Designing a minibinder against the HPr phosphocarrier protein

The target is an HPr family phosphocarrier protein from Bacillaceae.

Target sequence: MIEKKVTVLLKHGLQARAGSKFVEKASAFNSDINIIKNGRLVVGKSIMGVMTLAVRQGEEIYLTADGTDEQNAIVALETFLLNKE

Starting minibinder: MSLFEELRILFIDTLLLFLEEGSSKSFIKKEVKIFIYYSNKFLPKKERPEALKQYKKIFKAFLKIYDAIN

Folding the sequences together gives this model.
């Protein structure tokens, strides 16, 4: 299991379409994916789950991946979160 | 803005996203259950009944629109 602190740089944070795209990417991995913000943990493969964290640009989260592809998942999902698009 | 108000806005916006993307009714109902689960987990206990009442009202109105379009 890998846990990594990420500052979200996405222009609109992890909401609406960006949240949907994150979930799409996370769902392609076999690993269990979780997002943690201020002690609140949600499953990273659920659109509504991810939305409830209300992650905004500039906020810090913890990203966790646990599985056979956990390293690839962390790299891909962190890269997505650090994109200013 | 309070967490309650923020979650209500996010609920509406995400339902509208599902409508725009053509998500199935069964998928939307599944995701709504997950939202309510996390909302109850994160909201102060005293706010949970009113939040649930508003989510139900919003989802009922959403389903009327969904059925009219689809």
């Amino acid at each position: 299991m890998i846990e990594k602190k990420v500052t979200v740089l996405l222009k609109h944070g992890l909401q609406a379409r960006a949240g949907s795209k994150f979930v799409e990417k996370a769902s392609a991995f076999n690993s269990d994916i979780n997002i943690i913000k201020n002690g609140r943990l949600v499953v990273g493969k659920s659109i509504m789950g991810v939305m409830t964290l209300a992650v905004r640009q500039g906020e810090e989260i913890y990203l966790t991946a646990d599985g056979t592809d956990e390293q690839n998942a962390i790299v891909a999902l962190e890269t997505f979160l650090l994109n200013k698009e | 803005m309070s967490l309650f108000e923020e979650l209500r806005i996010l609920f509406i916006d995400t339902l509208l996203l599902f409508l725009e993307e053509g998500s199935s009714k069964s998928f939307i109902k599944k995701e709504v259950k997950i939202f309510i689960y996390y909302s109850n987990k994160f909201l102060p206990k005293k706010e949970r009944p009113e939040a649930l009442k508003q989510y139900k009202k919003i989802f009922k109105a959403f389903l009327k629109i969904y059925d009219a379009i689809n």

All structures and binding effects here are model predictions, not experimental measurements.

Is predicted binding gained or reduced with F to Q at binder position 35? Reduced. F35, on the binder's second helix, rests against the target's M48 and T52. With glutamine, the binder has no reliable placement on the target. A flexible, polar amide is probably a poor replacement for a hydrophobic ring beside methionine. The starting sequence remains the working design, the one we build on and compare against.

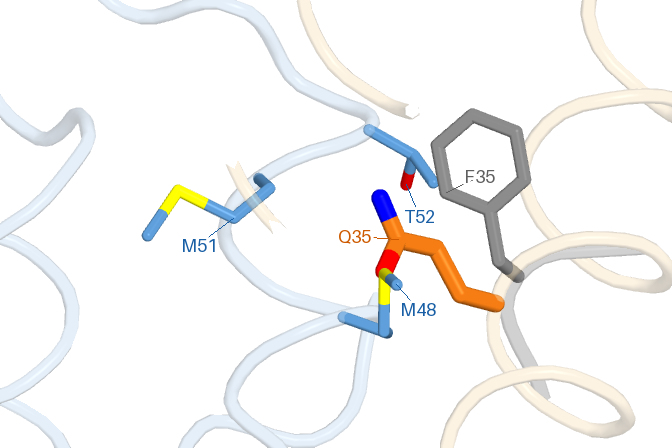
F to Q at position 35, overlaid on the earlier pose, with the old side chain gray, the new one orange and target residues M48, M51 and T52 blue. Only one of the repeated predictions is pictured each time, with dashes for its possible hydrogen bonds; the text counts only contacts that most of the models share.

If we make I to Y at position 34, do we lose affinity? Yes, predicted affinity falls. I34, also on the second helix, sits against the target's S46. The tyrosine design cannot be placed with confidence, so we can only infer that the larger ring suits this spot less well. We keep isoleucine.

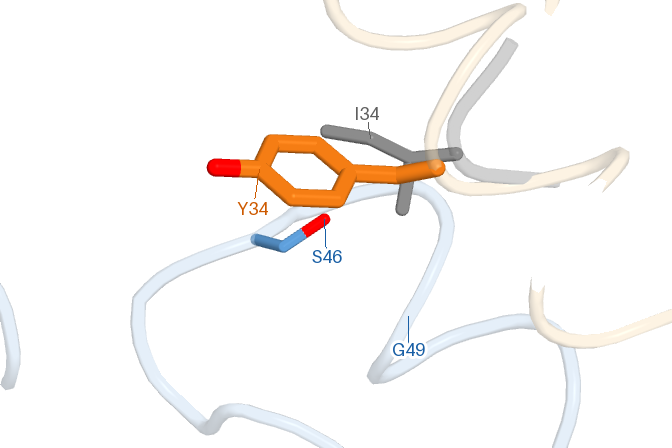
I to Y at position 34, with target residues S46 and G49.

Is E to Y at position 6 a gain, a loss or neutral for binding? A predicted loss. From the first helix, E6 touches the target's A54 and forms a salt bridge with its R56. Tyrosine lacks the negative charge for that pairing, which may be why the binding arrangement becomes uncertain. E6 stays.

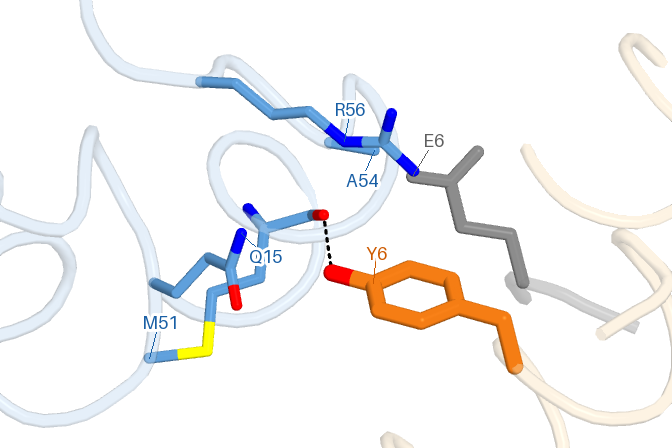
E to Y at position 6, with target residues Q15, M51, A54 and R56.

Does Y to R at position 38 reduce affinity for the target? Yes, modelled affinity decreases. Y38, on the second helix, lies against the target's V42, G49 and T52 and hydrogen bonds to the backbone of its V43. Arginine gives no dependable pose, plausibly because a charged, flexible chain cannot cover this uncharged patch as the ring does. We retain tyrosine.

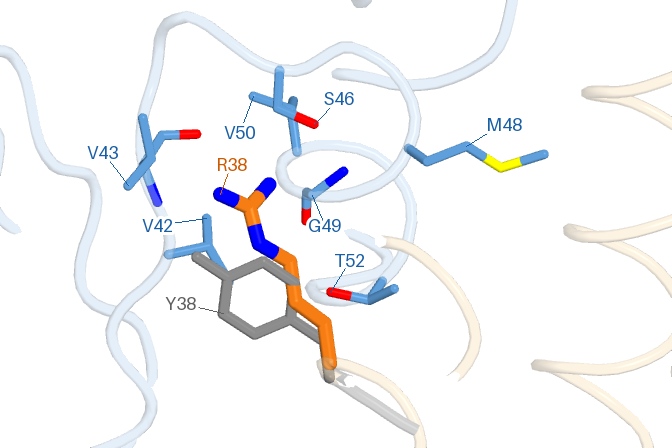
Y to R at position 38, overlaid on the earlier pose, with target residues including V42, V43, G49 and T52.

How is the favourability of binding affected by L to I at position 7? It is predicted to go down. L7, on the first helix, leans on the target's T52, while the isoleucine design has no clear binding mode. The side chains are equal in size and both hydrophobic, so shape probably matters: isoleucine branches closer to the backbone. Leucine stays.

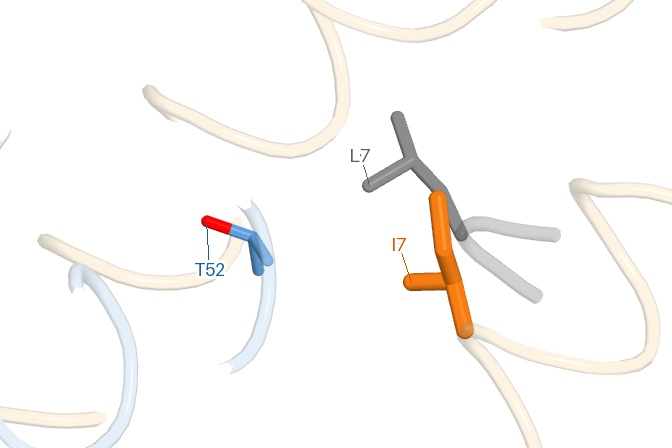
L to I at position 7, beside the target's T52.

Is binding gained or reduced with I to K at position 34? Reduced, by prediction. Isoleucine's contact with the target's S46 gives way to a complex too uncertain to read. A long, charged chain may fit against S46 less neatly than a compact hydrophobic one. The working design is unchanged.

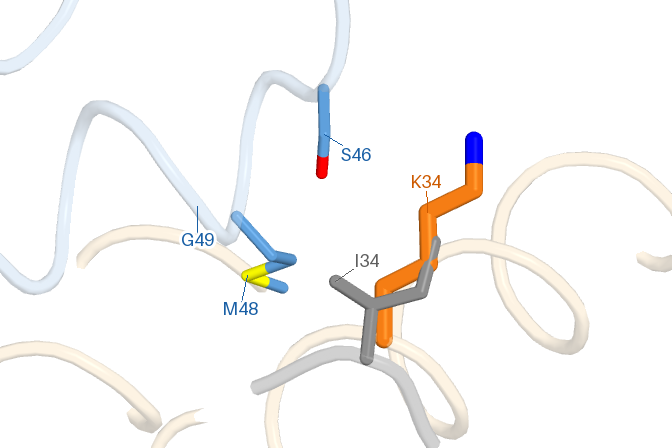
I to K at position 34, with target residues S46, M48 and G49.

If we make L to F at position 3, do we lose affinity? No, we gain a great deal in the model. L3, early in the first helix, only grazes the target's R40, whereas phenylalanine settles against it. A broad aromatic ring can lie along an arginine side chain, and that fuller contact likely explains the gain. F3 joins the working design.

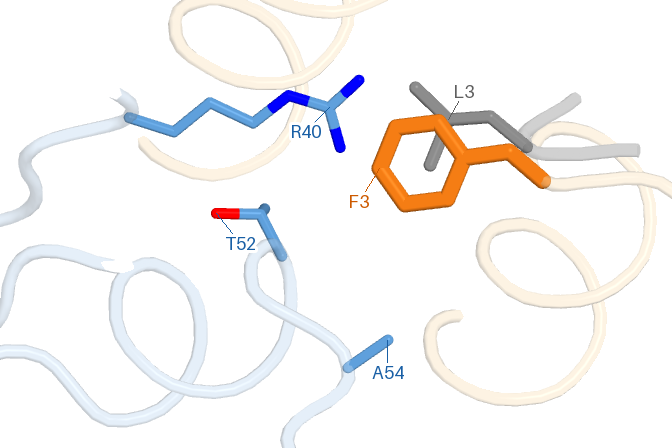
L to F at position 3, with target residues R40, T52 and A54.

With F3 in place, is E to Y at position 6 a gain, a loss or neutral? A large predicted loss. Glutamate's salt bridge to the target's R56 is given up, and again no trustworthy pose emerges. A loss in both backgrounds strengthens the inference that this charge pair matters, and we keep E6.

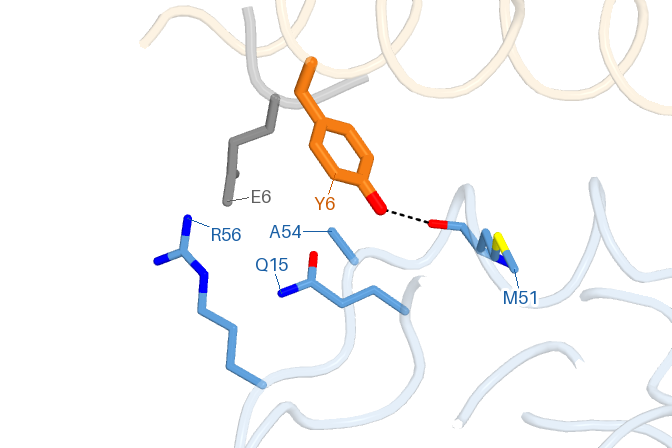
E to Y at position 6, shown with the target's Q15, M51, A54 and R56.

Does E to W at position 31 reduce affinity? Yes, computed affinity drops sharply. E31, on the second helix, nestles against the target's S46 and M48, hydrogen bonding to S46 and to the backbone of I47 and M48. A carboxylate is well suited to accepting such bonds. Bulky tryptophan cannot take over that role, which probably explains why its design finds no settled position. E31 remains.

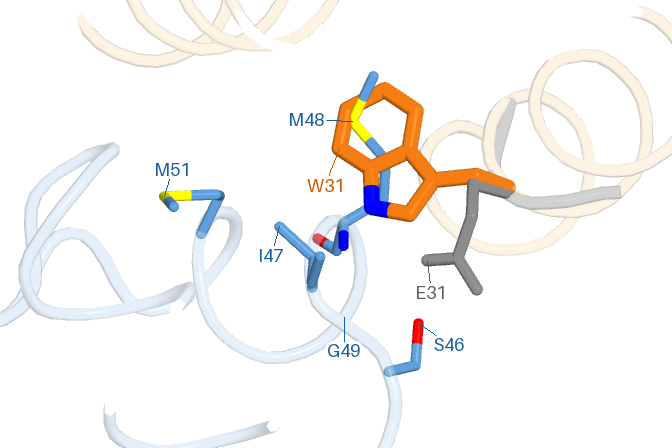
E to W at position 31, overlaid on the earlier pose, with target residues including S46, I47 and M48.

How is the favourability of binding affected by S to K at position 23? It goes up greatly in the prediction. This position lies in a binder loop, where neither serine nor lysine keeps in touch with the target. Elsewhere, the binder's E21 gains a hydrogen bond to the target's S20. Lysine may influence how the nearby helix end sits, though the contacts do not establish a cause. We carry K23 forward with F3.

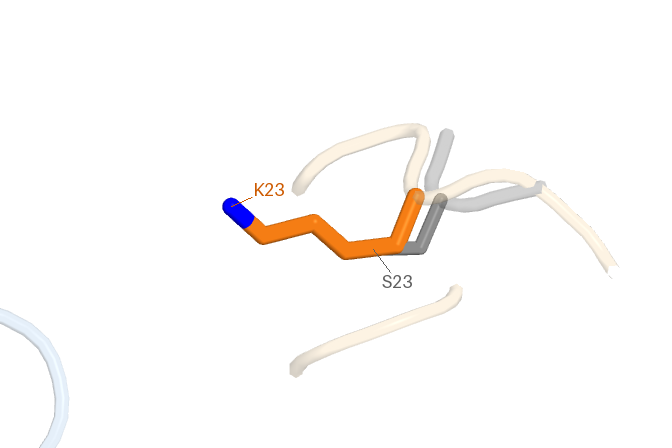
S to K at position 23, with no target residue near enough to draw.

Is binding gained or reduced with K to S at position 57? Neither; predicted binding is about the same. This site is on the third helix, and neither side chain makes lasting contact with the target, which fits the lack of effect. The working design keeps K57.

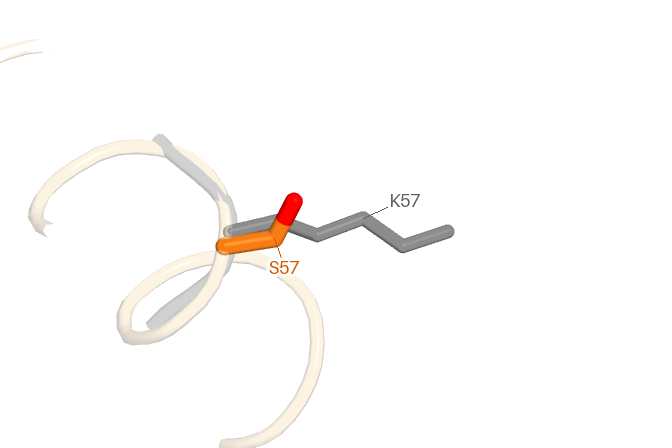
K to S at position 57, with no target residue close enough to show.

If we make I to N at position 34, do we lose affinity? Yes, expected affinity falls. Asparagine turns isoleucine's packing against the target's S46 into a hydrogen bond, and the binder's F27 now meets the target's I47. New contacts evidently need not add up to a better design. Since tyrosine and lysine also lose here, compact hydrophobic bulk seems to be what counts. I34 stays.

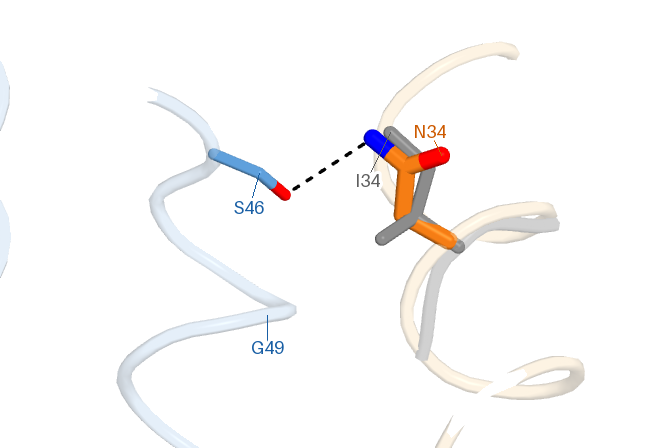
I to N at position 34, with target residues S46 and G49.

Would you call F to W at position 42 a gain, a loss or neutral? A loss in modelled binding. F42, on the second helix, contacts the target's R40, V42, T52 and L53. Tryptophan keeps all but L53, reaches the target's L41 and hydrogen bonds to T52. The larger ring may sit less comfortably, but the contacts alone do not explain the loss. We retain F42.

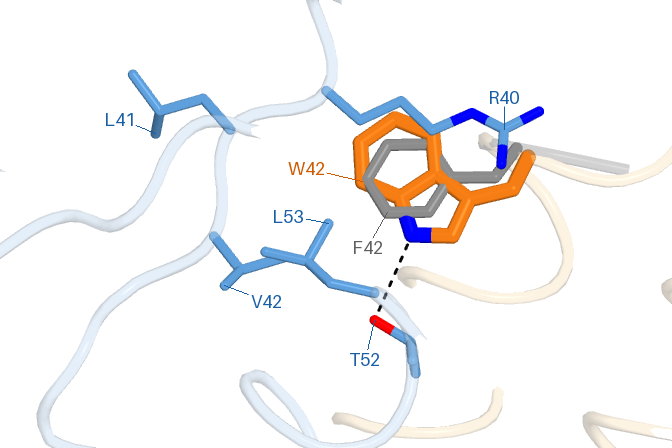
F to W at position 42, with target residues R40, L41, V42, T52 and L53.

Does L to V at position 7 reduce affinity? Yes, predicted affinity decreases steeply. Leucine rests against the target's T52, which the shorter valine scarcely reaches. Valine also branches near the backbone, as isoleucine does, so both results suggest that leucine's shape, and perhaps its greater comfort in a helix, matter here. L7 is kept.

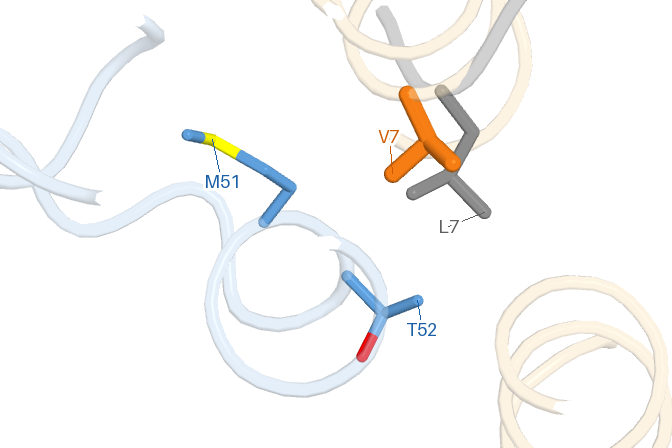
L to V at position 7, with target residues M51 and T52.

How is the favourability of binding affected by S to N at position 39? It goes far down in the model. S39, on the second helix, has no persistent target contact. Asparagine just brushes the target's T52, while the binder's F42 loses touch with the target's L53. The larger side chain may disturb neighbouring packing, although these small changes hardly account for so large a drop. Serine stays.

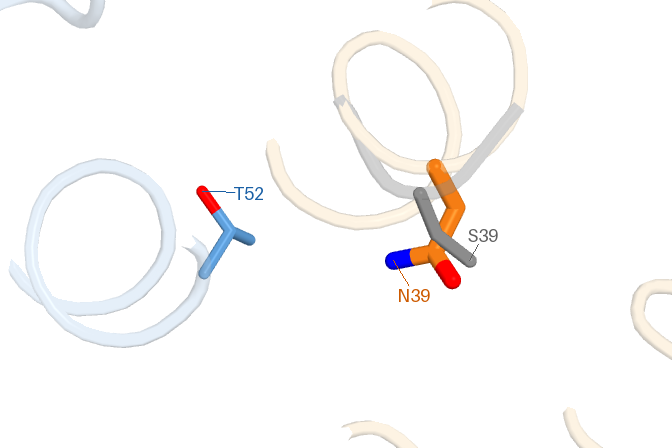
S to N at position 39, beside the target's T52.

Is binding gained or reduced with L to N at position 10? Gained, according to the prediction. L10, on the first helix, lies against the target's A54. Asparagine instead contacts the target's M51 and hydrogen bonds to its backbone, and the binder's F35 now reaches M51 too. Having a backbone partner probably lets a polar side chain pay its way here. The binder's F42 again parts from the target's L53, so that contact appears dispensable. N10 enters the working design.

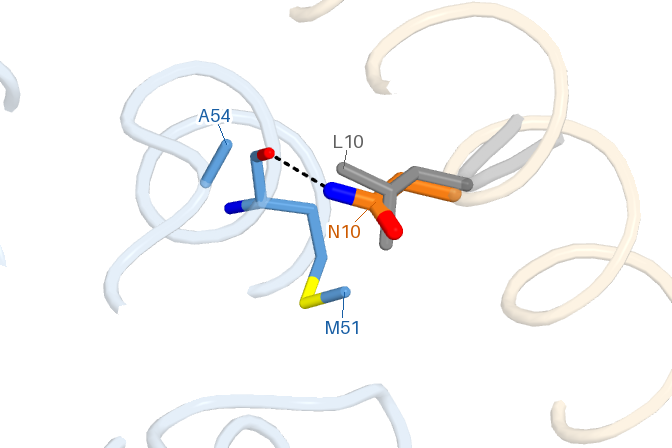
L to N at position 10, with target residues M51 and A54.

The best design overall combines L to F at position 3, S to K at position 23 and L to N at position 10, and is predicted to bind far better than the start.

Final sequence: MSFFEELRINFIDTLLLFLEEGKSKSFIKKEVKIFIYYSNKFLPKKERPEALKQYKKIFKAFLKIYDAIN

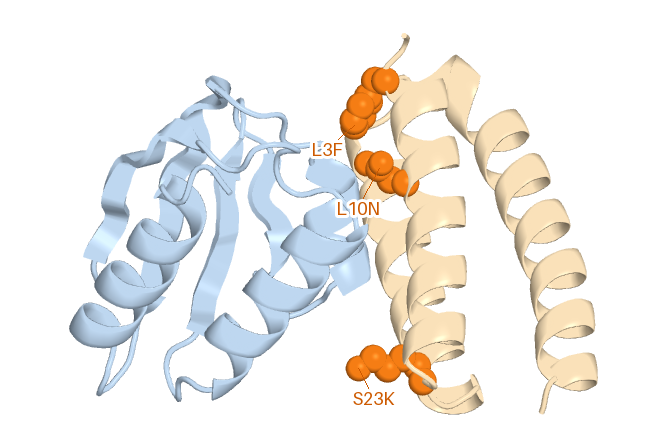
The final complex, with the target pale blue, the binder pale orange and the side chains that differ from the start as orange spheres.

So what does this target want from a binder? The predictions favour hydrophobic cover for its V42, M48, M51 and T52, supplied by leucine at binder position 7, phenylalanine at 35 and 42, and tyrosine at 38, with another phenylalanine at 3 against the target's R40. The binder's F11, T14, L15 and F18 also surround M48, and its L17 and E20 meet the target's R17, though these positions are untested.

Polar side chains are favoured at particular sites: glutamate at 6 for the target's R56, glutamate at 31 for its S46 and the adjoining backbone, and asparagine at 10 for its M51 backbone. Lysine at loop position 23 helps, apparently indirectly. The predictions argue against trading E6 or E31 for an aromatic ring, branching near the backbone at 7, replacing I34, F35 or Y38 with more polar residues, and enlarging S39 or F42. An added hydrogen bond is not enough by itself to make a better design.